Side-chain swaps in an antibody Fv against an ArsR family regulator

The target was a DNA-binding transcriptional regulator of the ArsR family, from Sphingomonadaceae.

Target sequence: MKNEMIAVVDRASAFLKALSGRSRFLLLCHLLDGEKSVGELARLTEARDTAVSQQLALLRREGMVAARRDGQMIFYTLASEEARQMLEAMYDLFYKQDAAEVQQVQEAIPA

Starting Fv, numbered sequentially along each chain: VH: EVTLKESGPALVKPTQTLTLTCTFSYFSMSTFILGVGWIRQPPGKALEWLANINKDDSKRYNPSLKNRLTISKDTSKNQVVLTMTNMDPVDTATYYCARQKSTRFDVWGQGTMVTVSS VL: DIQMTQSPSSLSASVGDRVTITCLASEDILFQLAWYQQKPGKAPKLLIYATNKLQSGVPSRFSGSGSGTDYTLTISSLQPEDFATYYCQQSLFYPWTFGGGTKVEIK

Predicted structure:
């Protein structure tokens, strides 16, 4: 019982660390709608391919992403159901806020 | 409530190009978690995924269709368009568009039957 | 491509029966599996996503389970409105692929 609680805390801590970095968080968000290549993720995050590859390697070691090879290209997808559920919940929260704020700003700015 | 509706020709001749439009309401592709996908189903057969597109203009196509597919969006009209070239009688199917939420299709259009024959 | 094999291809059962449908993936799909119900002449309807998450508005008699390559849809007490064809779908890697379907007939 105590050993099980410590194991849960350790897994949760590692999970939260993987989500807490802006660049890693952004990569995971872009994987919510399916697999992407390193090049696609680099374009979407406006980062260098090598920086994206390094972040994806870290996420892969943490079990957050999985990869498949297609010729010379590598495609990444979310591998952690816990990460997917957390990101979807955060999307639901932030989507409501962002949509409301954008509409308020647009209505407040005279044409 | 979210709705999607497919429109396009019911009959297409072999070798012609099919263009299908998905018009949707009560959601926007303004967020990265939402997209639109196309799935087809030949009469009495299983479902086959064709393509999807998301907010970022990220596109994916079923490679079994050998680059016959093009998907595009017009967010100002809430429309997604699928183009499929060189139609053949084996492509006769009901074509669905569906909202993609994350990696699942949570709302589907009613489908449009497309028959490919001379 | 990840192939999805459903079994059985069809079954007949009585109202009130427990029905189990299986879906086998050709490789580990890491819980990235959805189940759809399709009635004749209608569009598919999402029942379950992420192996075991019930879509909003779906009756609790539907449940999903599995891991790795082996996944199961269970209907705990079959109802007359459950006459339909059921499809599994993997979404780990493109192309996203569906199973061949399982037709459930009510005796």
């Amino acid at each position: 019982m105590k050993n099980e609680m410590i194991a849960v805390v350790d897994r949760a801590s590692a999970f939260l660390k993987a989500l807490s970095g802006r660049s890693r968080f952004l990569l995971l968000c872009h994987l919510l709608d399916g697999e992407k290549s390193v090049g696609e993720l680099a374009r979407l995050t406006e980062a260098r391919d090598t920086a994206v590859s390094q972040q994806l390697a870290l996420l892969r070691r943490e079990g957050m992403v999985a990869a498949r090879r297609d010729g010379q290209m590598i495609f990444y997808t979310l591998a952690s159901e816990e990460a997917r559920q957390m990101l979807e919940a955060m999307y639901d929260l932030f989507y409501k806020q962002d949509a409301a704020e954008v509409q308020q700003v647009q209505e407040a700015i005279p044409a | 409530e979210v709705t999607l509706k497919e429109s396009g020709p019911a009959l297409v001749k072999p070798t012609q190009t099919l263009t299908l439009t998905c018009t949707f309401s009560y959601f926007s592709m303004s967020t990265f978690i939402l997209g639109v996908g196309w799935i087809r189903q030949p009469p009495g057969k299983a479902l086959e995924w064709l393509a999807n597109i998301n907010k970022d203009d990220s596109k994916r196509y079923n490679p079994s269709l050998k680059n016959r597919l093009t998907i595009s969006k017009d967010t100002s009209k809430n429309q997604v368009v699928l183009t499929m070239t060189n139609m053949d009688p084996v492509d006769t199917a009901t074509y669905y568009c569906a909202r993609q939420k994350s990696t699942r299709f949570d709302v589907w259009g009613q489908g449009t039957m497309v028959t490919v024959s001379s | 491509d990840i192939q999805m094999t459903q079994s059985p291809s069809s079954l007949s059962a009585s109202v009130g029966d427990r029905v189990t449908i299986t879906c086998l993936a050709s490789e580990d799909i890491l819980f990235q599996l959805a189940w759809y119900q399709q009635k004749p002449g209608k569009a598919p309807k999402l029942l379950i996503y992420a192996t075991n998450k019930l879509q909003s508005g779906v009756p609790s008699r539907f449940s999903g389970s599995g891991s790795g390559t082996d996944y199961t849809l269970t209907i705990s007490s079959l109802q007359p409105e459950d006459f339909a064809t059921y499809y599994c779908q993997q979404s780990l890697f493109y192309p996203w692929t569906f199973g061949g379907g399982t037709k459930v007939e009510i005796k």

All structures and outcomes here were computed, and none was checked by experiment.

1. This round examined VH serine 102 to tyrosine together with VH threonine 103 to asparagine, and predicted binding was enhanced. In CDR-H3, Ser102 had hydrogen-bonded to the target's Arg84, Glu88 and Leu32 backbone. The larger tyrosine lay against target Leu32, Glu88 and Asp92, hydrogen-bonding to Asp92 and the Glu88 backbone, while VH position 103 traded contact with target Asp33 for Arg84. The ring's reach may have helped, but neither swap was tested alone. Both were carried forward.

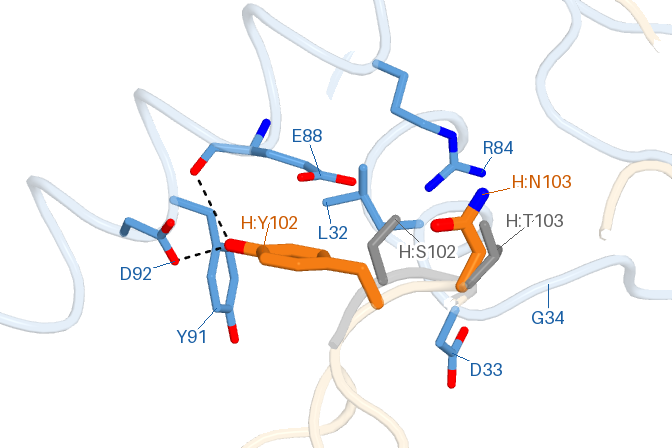
VH serine 102 to tyrosine and threonine 103 to asparagine, with old side chains gray, new ones orange, and target residues including Leu32, Arg84, Glu88 and Asp92 blue. Dashes in these pictures mark polar contacts in a single prediction; some don't hold up in repeat predictions, and the text doesn't count them.

2. After VL asparagine 52 to lysine, predicted binding was on par with that of the running best. Neither residue made lasting contact from this CDR-L2 position, and neighboring VL Lys53 lost its hydrogen bond to target Gln85 at no evident cost. Asparagine stayed.

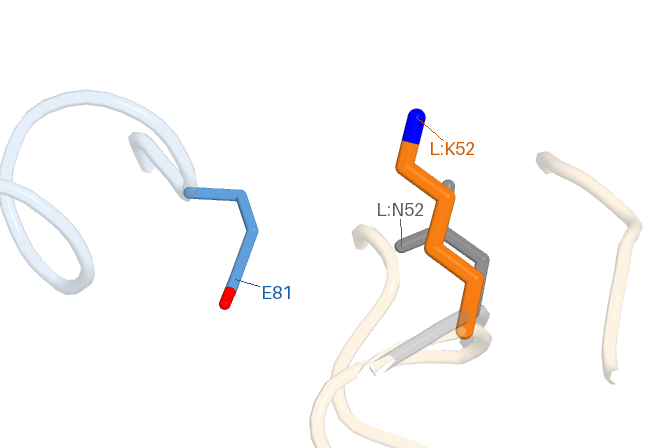
VL asparagine 52 to lysine, with target Glu81.

3. VL tyrosine 94 to glycine gave a binder predicted to be poorer than the running best. The CDR-L3 tyrosine had rested against target Glu35 and hydrogen-bonded to it through its own backbone, whereas glycine only grazed target Glu35 and Arg68. The Fv shifted, and VH Thr31 lost contact with target Tyr91 and Tyr95. Removing the ring and loosening the backbone probably unseated the loop, so tyrosine was kept.

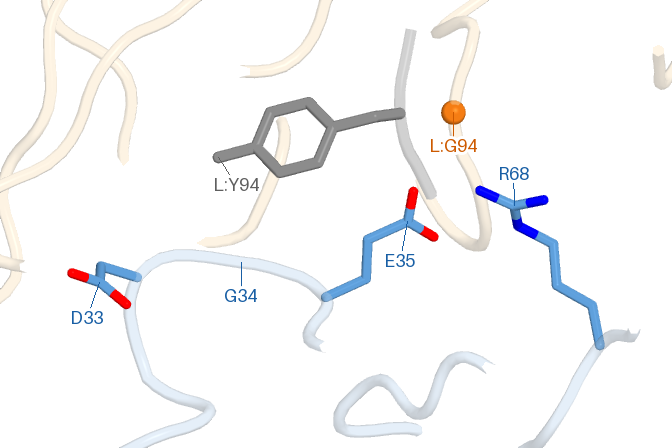
VL tyrosine 94 to glycine, with target Asp33, Gly34, Glu35 and Arg68.

4. The prediction placed VH asparagine 54 to tyrosine far below the running best. In CDR-H2, asparagine had hydrogen-bonded to target Asp33. The variant docked differently, with the tyrosine against target Arg43, suggesting that a bulky ring could not fit where the small amide had bonded. The swap was dropped.

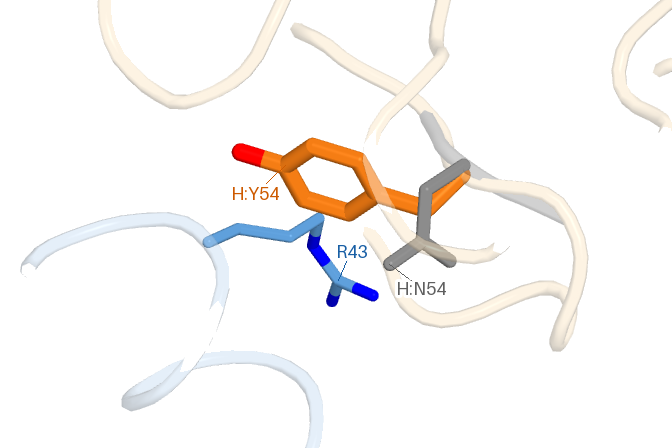
VH asparagine 54 to tyrosine in superposed designs, with target Arg43.

5. The VH phenylalanine 32 to isoleucine variant, set against the running best, was modelled as an equivalent binder. Both CDR-H1 residues nestled against target Cys29, His30 and Tyr91, although VH Thr31 lost contact with target Tyr95. This patch seemed to accept hydrophobic bulk with or without a ring. Phenylalanine remained.

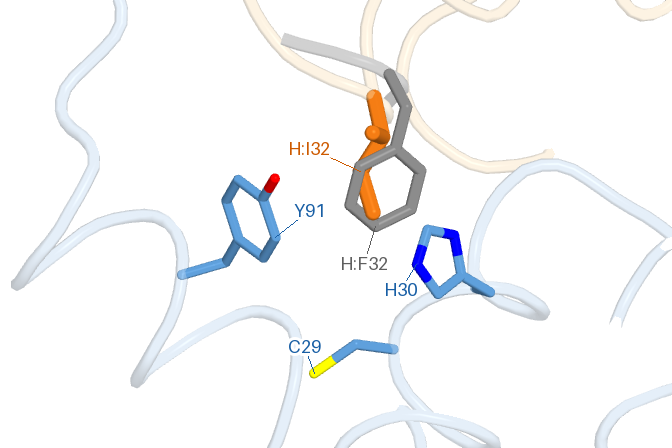
VH phenylalanine 32 to isoleucine in superposed designs, with target Cys29, His30 and Tyr91.

6. According to the prediction, VL phenylalanine 31 to asparagine made the binder no better or worse at holding the target. The CDR-L1 ring had leaned on target Glu81, which asparagine scarcely reached. A nonpolar ring beside a charged side chain may have offered little to begin with. The swap was not adopted.

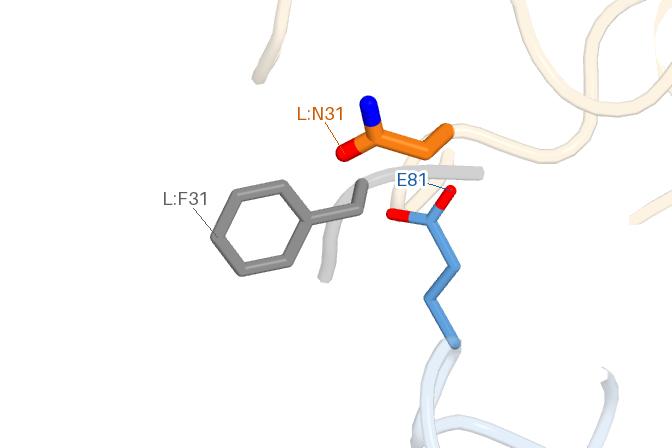
VL phenylalanine 31 to asparagine, with target Glu81.

7. Next came VL glutamine 32 to glutamate, which greatly diminished predicted binding. This CDR-L1 glutamine had hydrogen-bonded to the backbone of target Leu78, but the variant could not be placed reliably, leaving its contacts unknown. Glutamate has a similar shape without the amide's hydrogen-bond donor, and its charge may also have been unwelcome near target Glu81. Glutamine stayed.

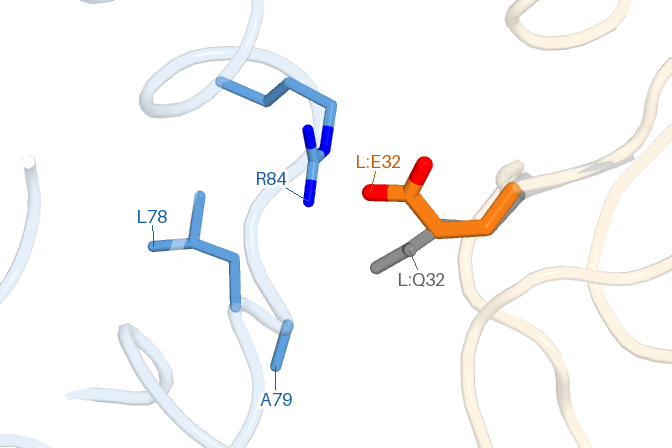
VL glutamine 32 to glutamate in superposed designs, with target Leu78, Ala79 and Arg84.

8. After VL tryptophan 96 to glutamine, computed binding was worse than that of the running best. The CDR-L3 tryptophan had only brushed target Asp33 and Gly34, and glutamine made no lasting contact. However, VL Leu92 lost its backbone hydrogen bond to target Thr77, VL Phe93 parted from the same residue, and VL Lys53 lost its bond to target Gln85. The large ring may have braced the loop from behind, and it was retained.

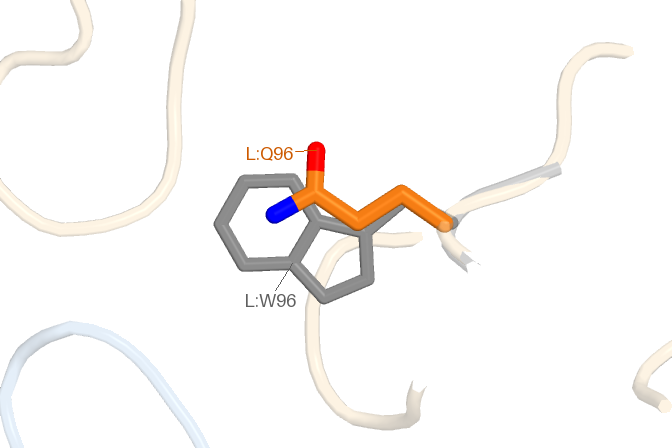
VL tryptophan 96 to glutamine in superposed designs.

9. VL leucine 92 to threonine yielded a binder predicted to be better than the running best. Both CDR-L3 residues sat against target Thr77, but leucine's backbone hydrogen bond to it disappeared, as did the contact from VL Phe93. These changes did not explain the gain. Threonine joined the running best.

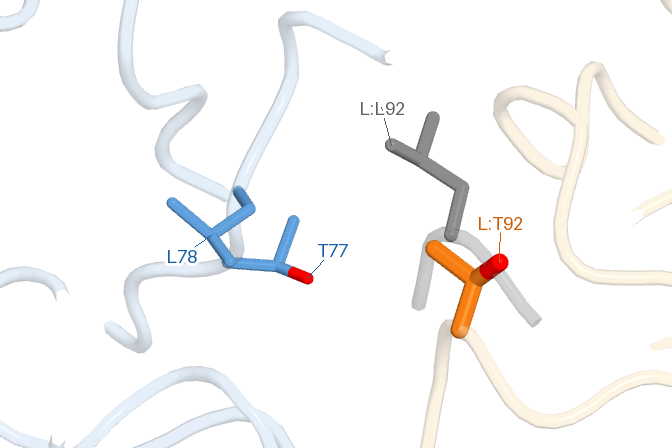
VL leucine 92 to threonine, with target Thr77 and Leu78.

10. The computation put VH tyrosine 26 to glycine level with the running best. Neither residue engaged the target steadily from this CDR-H1 position, which probably explained why a whole ring was dispensable. The running best was unchanged.

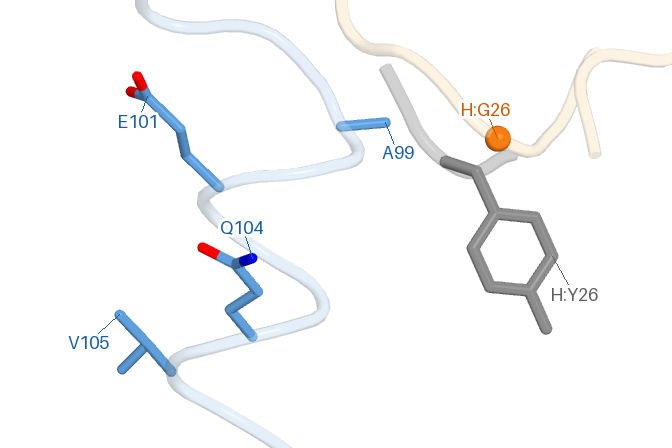
VH tyrosine 26 to glycine, with target Ala99, Glu101, Gln104 and Val105.

11. Compared with the running best, the VH serine 30 to aspartate variant was predicted to bind equally well. This CDR-H1 position had no persistent partner before or after, so the added charge apparently had little to attract or repel. Serine remained.

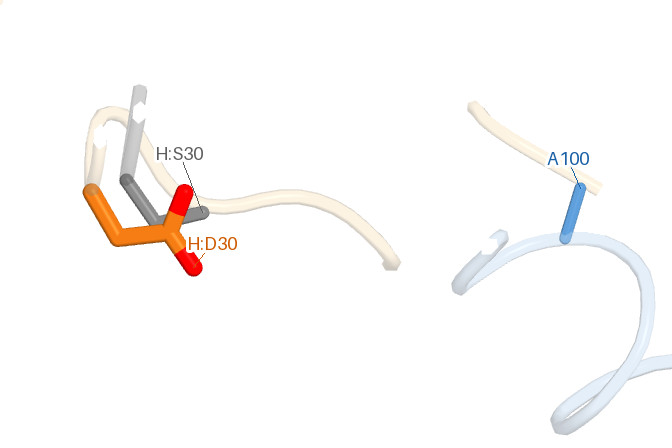
VH serine 30 to aspartate, with target Ala100.

12. As modelled, VH arginine 60 to lysine left the binder's hold on the target about the same. Lysine preserved the salt bridge from CDR-H2 to target Glu40 but lacked arginine's hydrogen bond to the target's Glu35 backbone. That bond therefore seemed expendable while the positive charge was present. Arginine was kept.

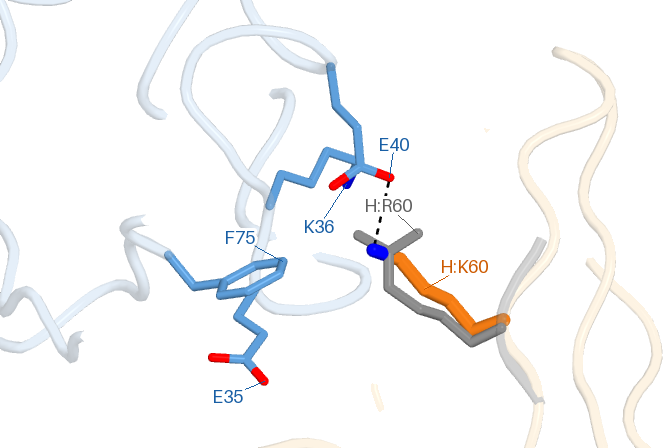
VH arginine 60 to lysine, with target Glu35, Lys36, Glu40 and Phe75.

13. This round tested VL tryptophan 96 to arginine, and predicted binding was diminished. Arginine hydrogen-bonded to the backbone of target Asp33, which tryptophan had hardly reached. Yet VH Gln100 lost its own bond to that backbone, and VL Tyr94 no longer rested against target Glu35. As with glutamine, replacing the ring disturbed other contacts, again suggesting a supporting role. Tryptophan stayed.

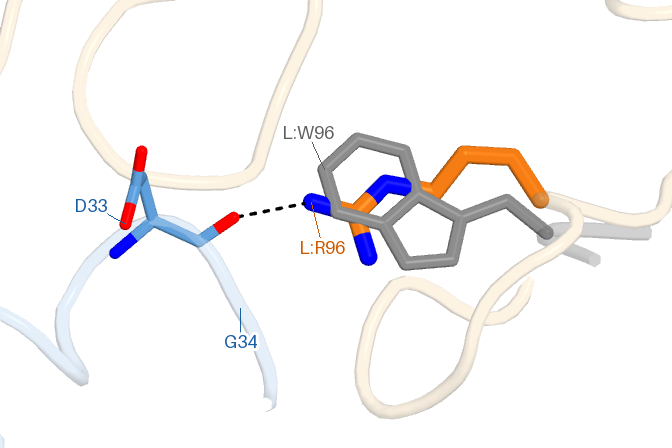
VL tryptophan 96 to arginine, with target Asp33 and Gly34.

14. After VH serine 58 to isoleucine, predicted binding was better than that of the running best. The CDR-H2 serine had only skimmed target Lys36, Arg43 and Leu44, whereas isoleucine settled against Lys36 and Leu44. Its larger, nonpolar side chain probably covered the leucine and the hydrocarbon stem of the lysine. The swap was carried forward.

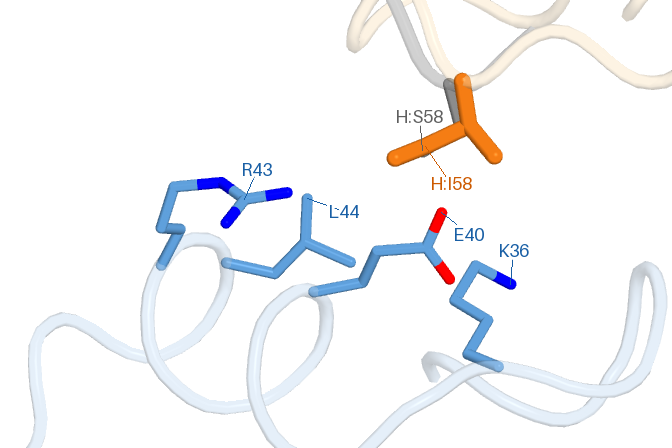
VH serine 58 to isoleucine, with target Lys36, Glu40, Arg43 and Leu44.

15. VL phenylalanine 31 to histidine produced a binder expected to be on par with the running best. Histidine made only glancing contact with target Glu81, where phenylalanine had rested. Together with the asparagine variant, this suggested that the contact mattered little. Phenylalanine remained.

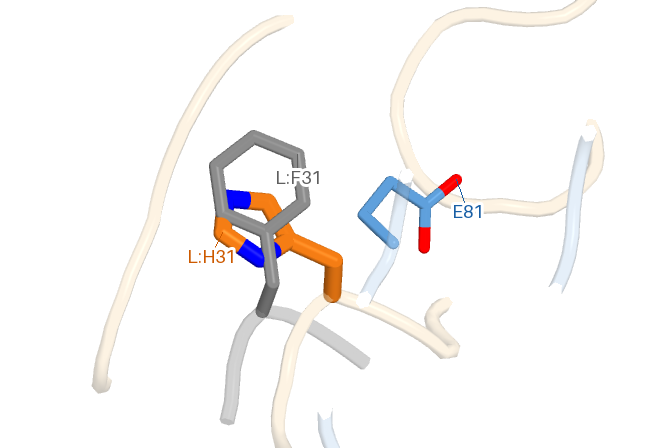
VL phenylalanine 31 to histidine, with target Glu81.

16. The prediction ranked VL phenylalanine 93 to lysine level with the running best. Both CDR-L3 residues lay along target Arg68, though lysine brought like charges together and VL Tyr94 lost its backbone bond to that arginine. VL Gln32 exchanged its contacts with target Glu81 and Arg84 for hydrogen bonds to Thr77 and the Leu78 backbone. Gains and losses may have cancelled, and the swap was left out.

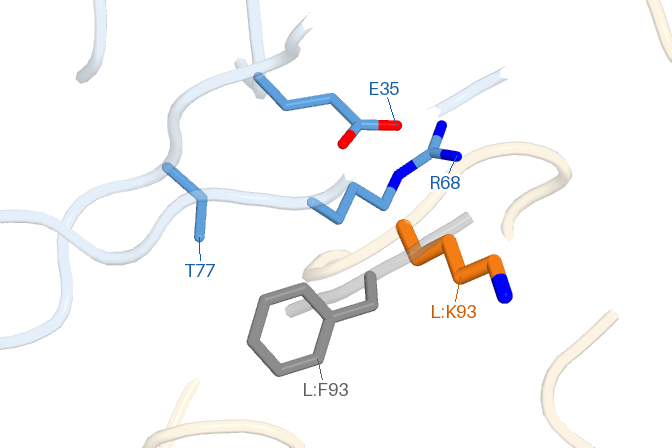
VL phenylalanine 93 to lysine, with target Glu35, Arg68 and Thr77.

17. The VH lysine 101 to histidine variant was computed to bind about as well as the running best. The CDR-H3 lysine had been at the fringe of target Asp92, and histidine found no steady partner, so there was apparently little to lose. Lysine stayed.

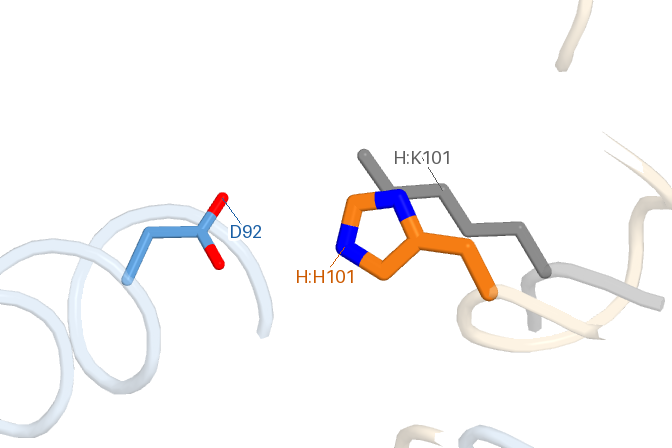
VH lysine 101 to histidine, with target Asp92.

The best design overall combined VH Ile58, Tyr102 and Asn103 with VL Thr92. It was predicted to bind far better than the starting Fv, with a confidently modelled interface.

Final sequence: VH: EVTLKESGPALVKPTQTLTLTCTFSYFSMSTFILGVGWIRQPPGKALEWLANINKDDIKRYNPSLKNRLTISKDTSKNQVVLTMTNMDPVDTATYYCARQKYNRFDVWGQGTMVTVSS VL: DIQMTQSPSSLSASVGDRVTITCLASEDILFQLAWYQQKPGKAPKLLIYATNKLQSGVPSRFSGSGSGTDYTLTISSLQPEDFATYYCQQSTFYPWTFGGGTKVEIK

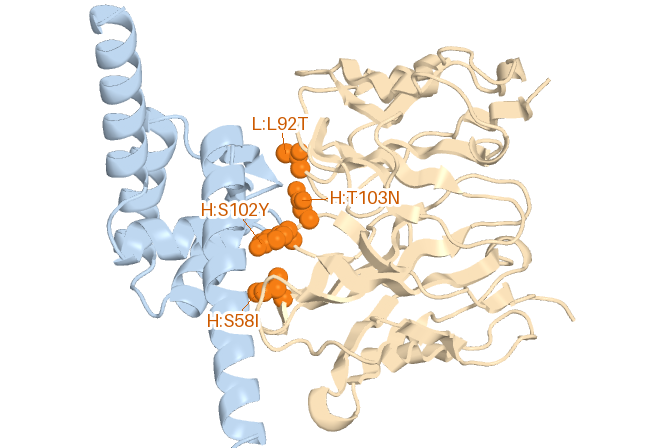
The whole final complex, with the target pale blue, the binder pale orange and side chains that differ from the start as orange spheres.

Against this target, the predictions favored well-placed amides and larger side chains where there was surface to cover. The amides were VH Asn54 at target Asp33 and VL Gln32 near target Leu78, Glu81 and Arg84. The bulk came from a nonpolar residue at VH 58 against target Lys36 and Leu44, tyrosine at VL 94 against target Glu35, and VH Tyr102, introduced with Asn103, across target Leu32, Glu88 and Asp92. Threonine was preferred to leucine at VL 92 for unclear reasons. Either hydrophobic residue tried at VH 32 suited the target's Cys29 and Tyr91 patch, and either positive residue at VH 60 paired with target Glu40.

The predictions disfavored a bulky ring at VH 54, a negative charge at VL 32 and glycine at VL 94. They also disfavored both replacements of VL Trp96, even though that residue itself made little contact with the target.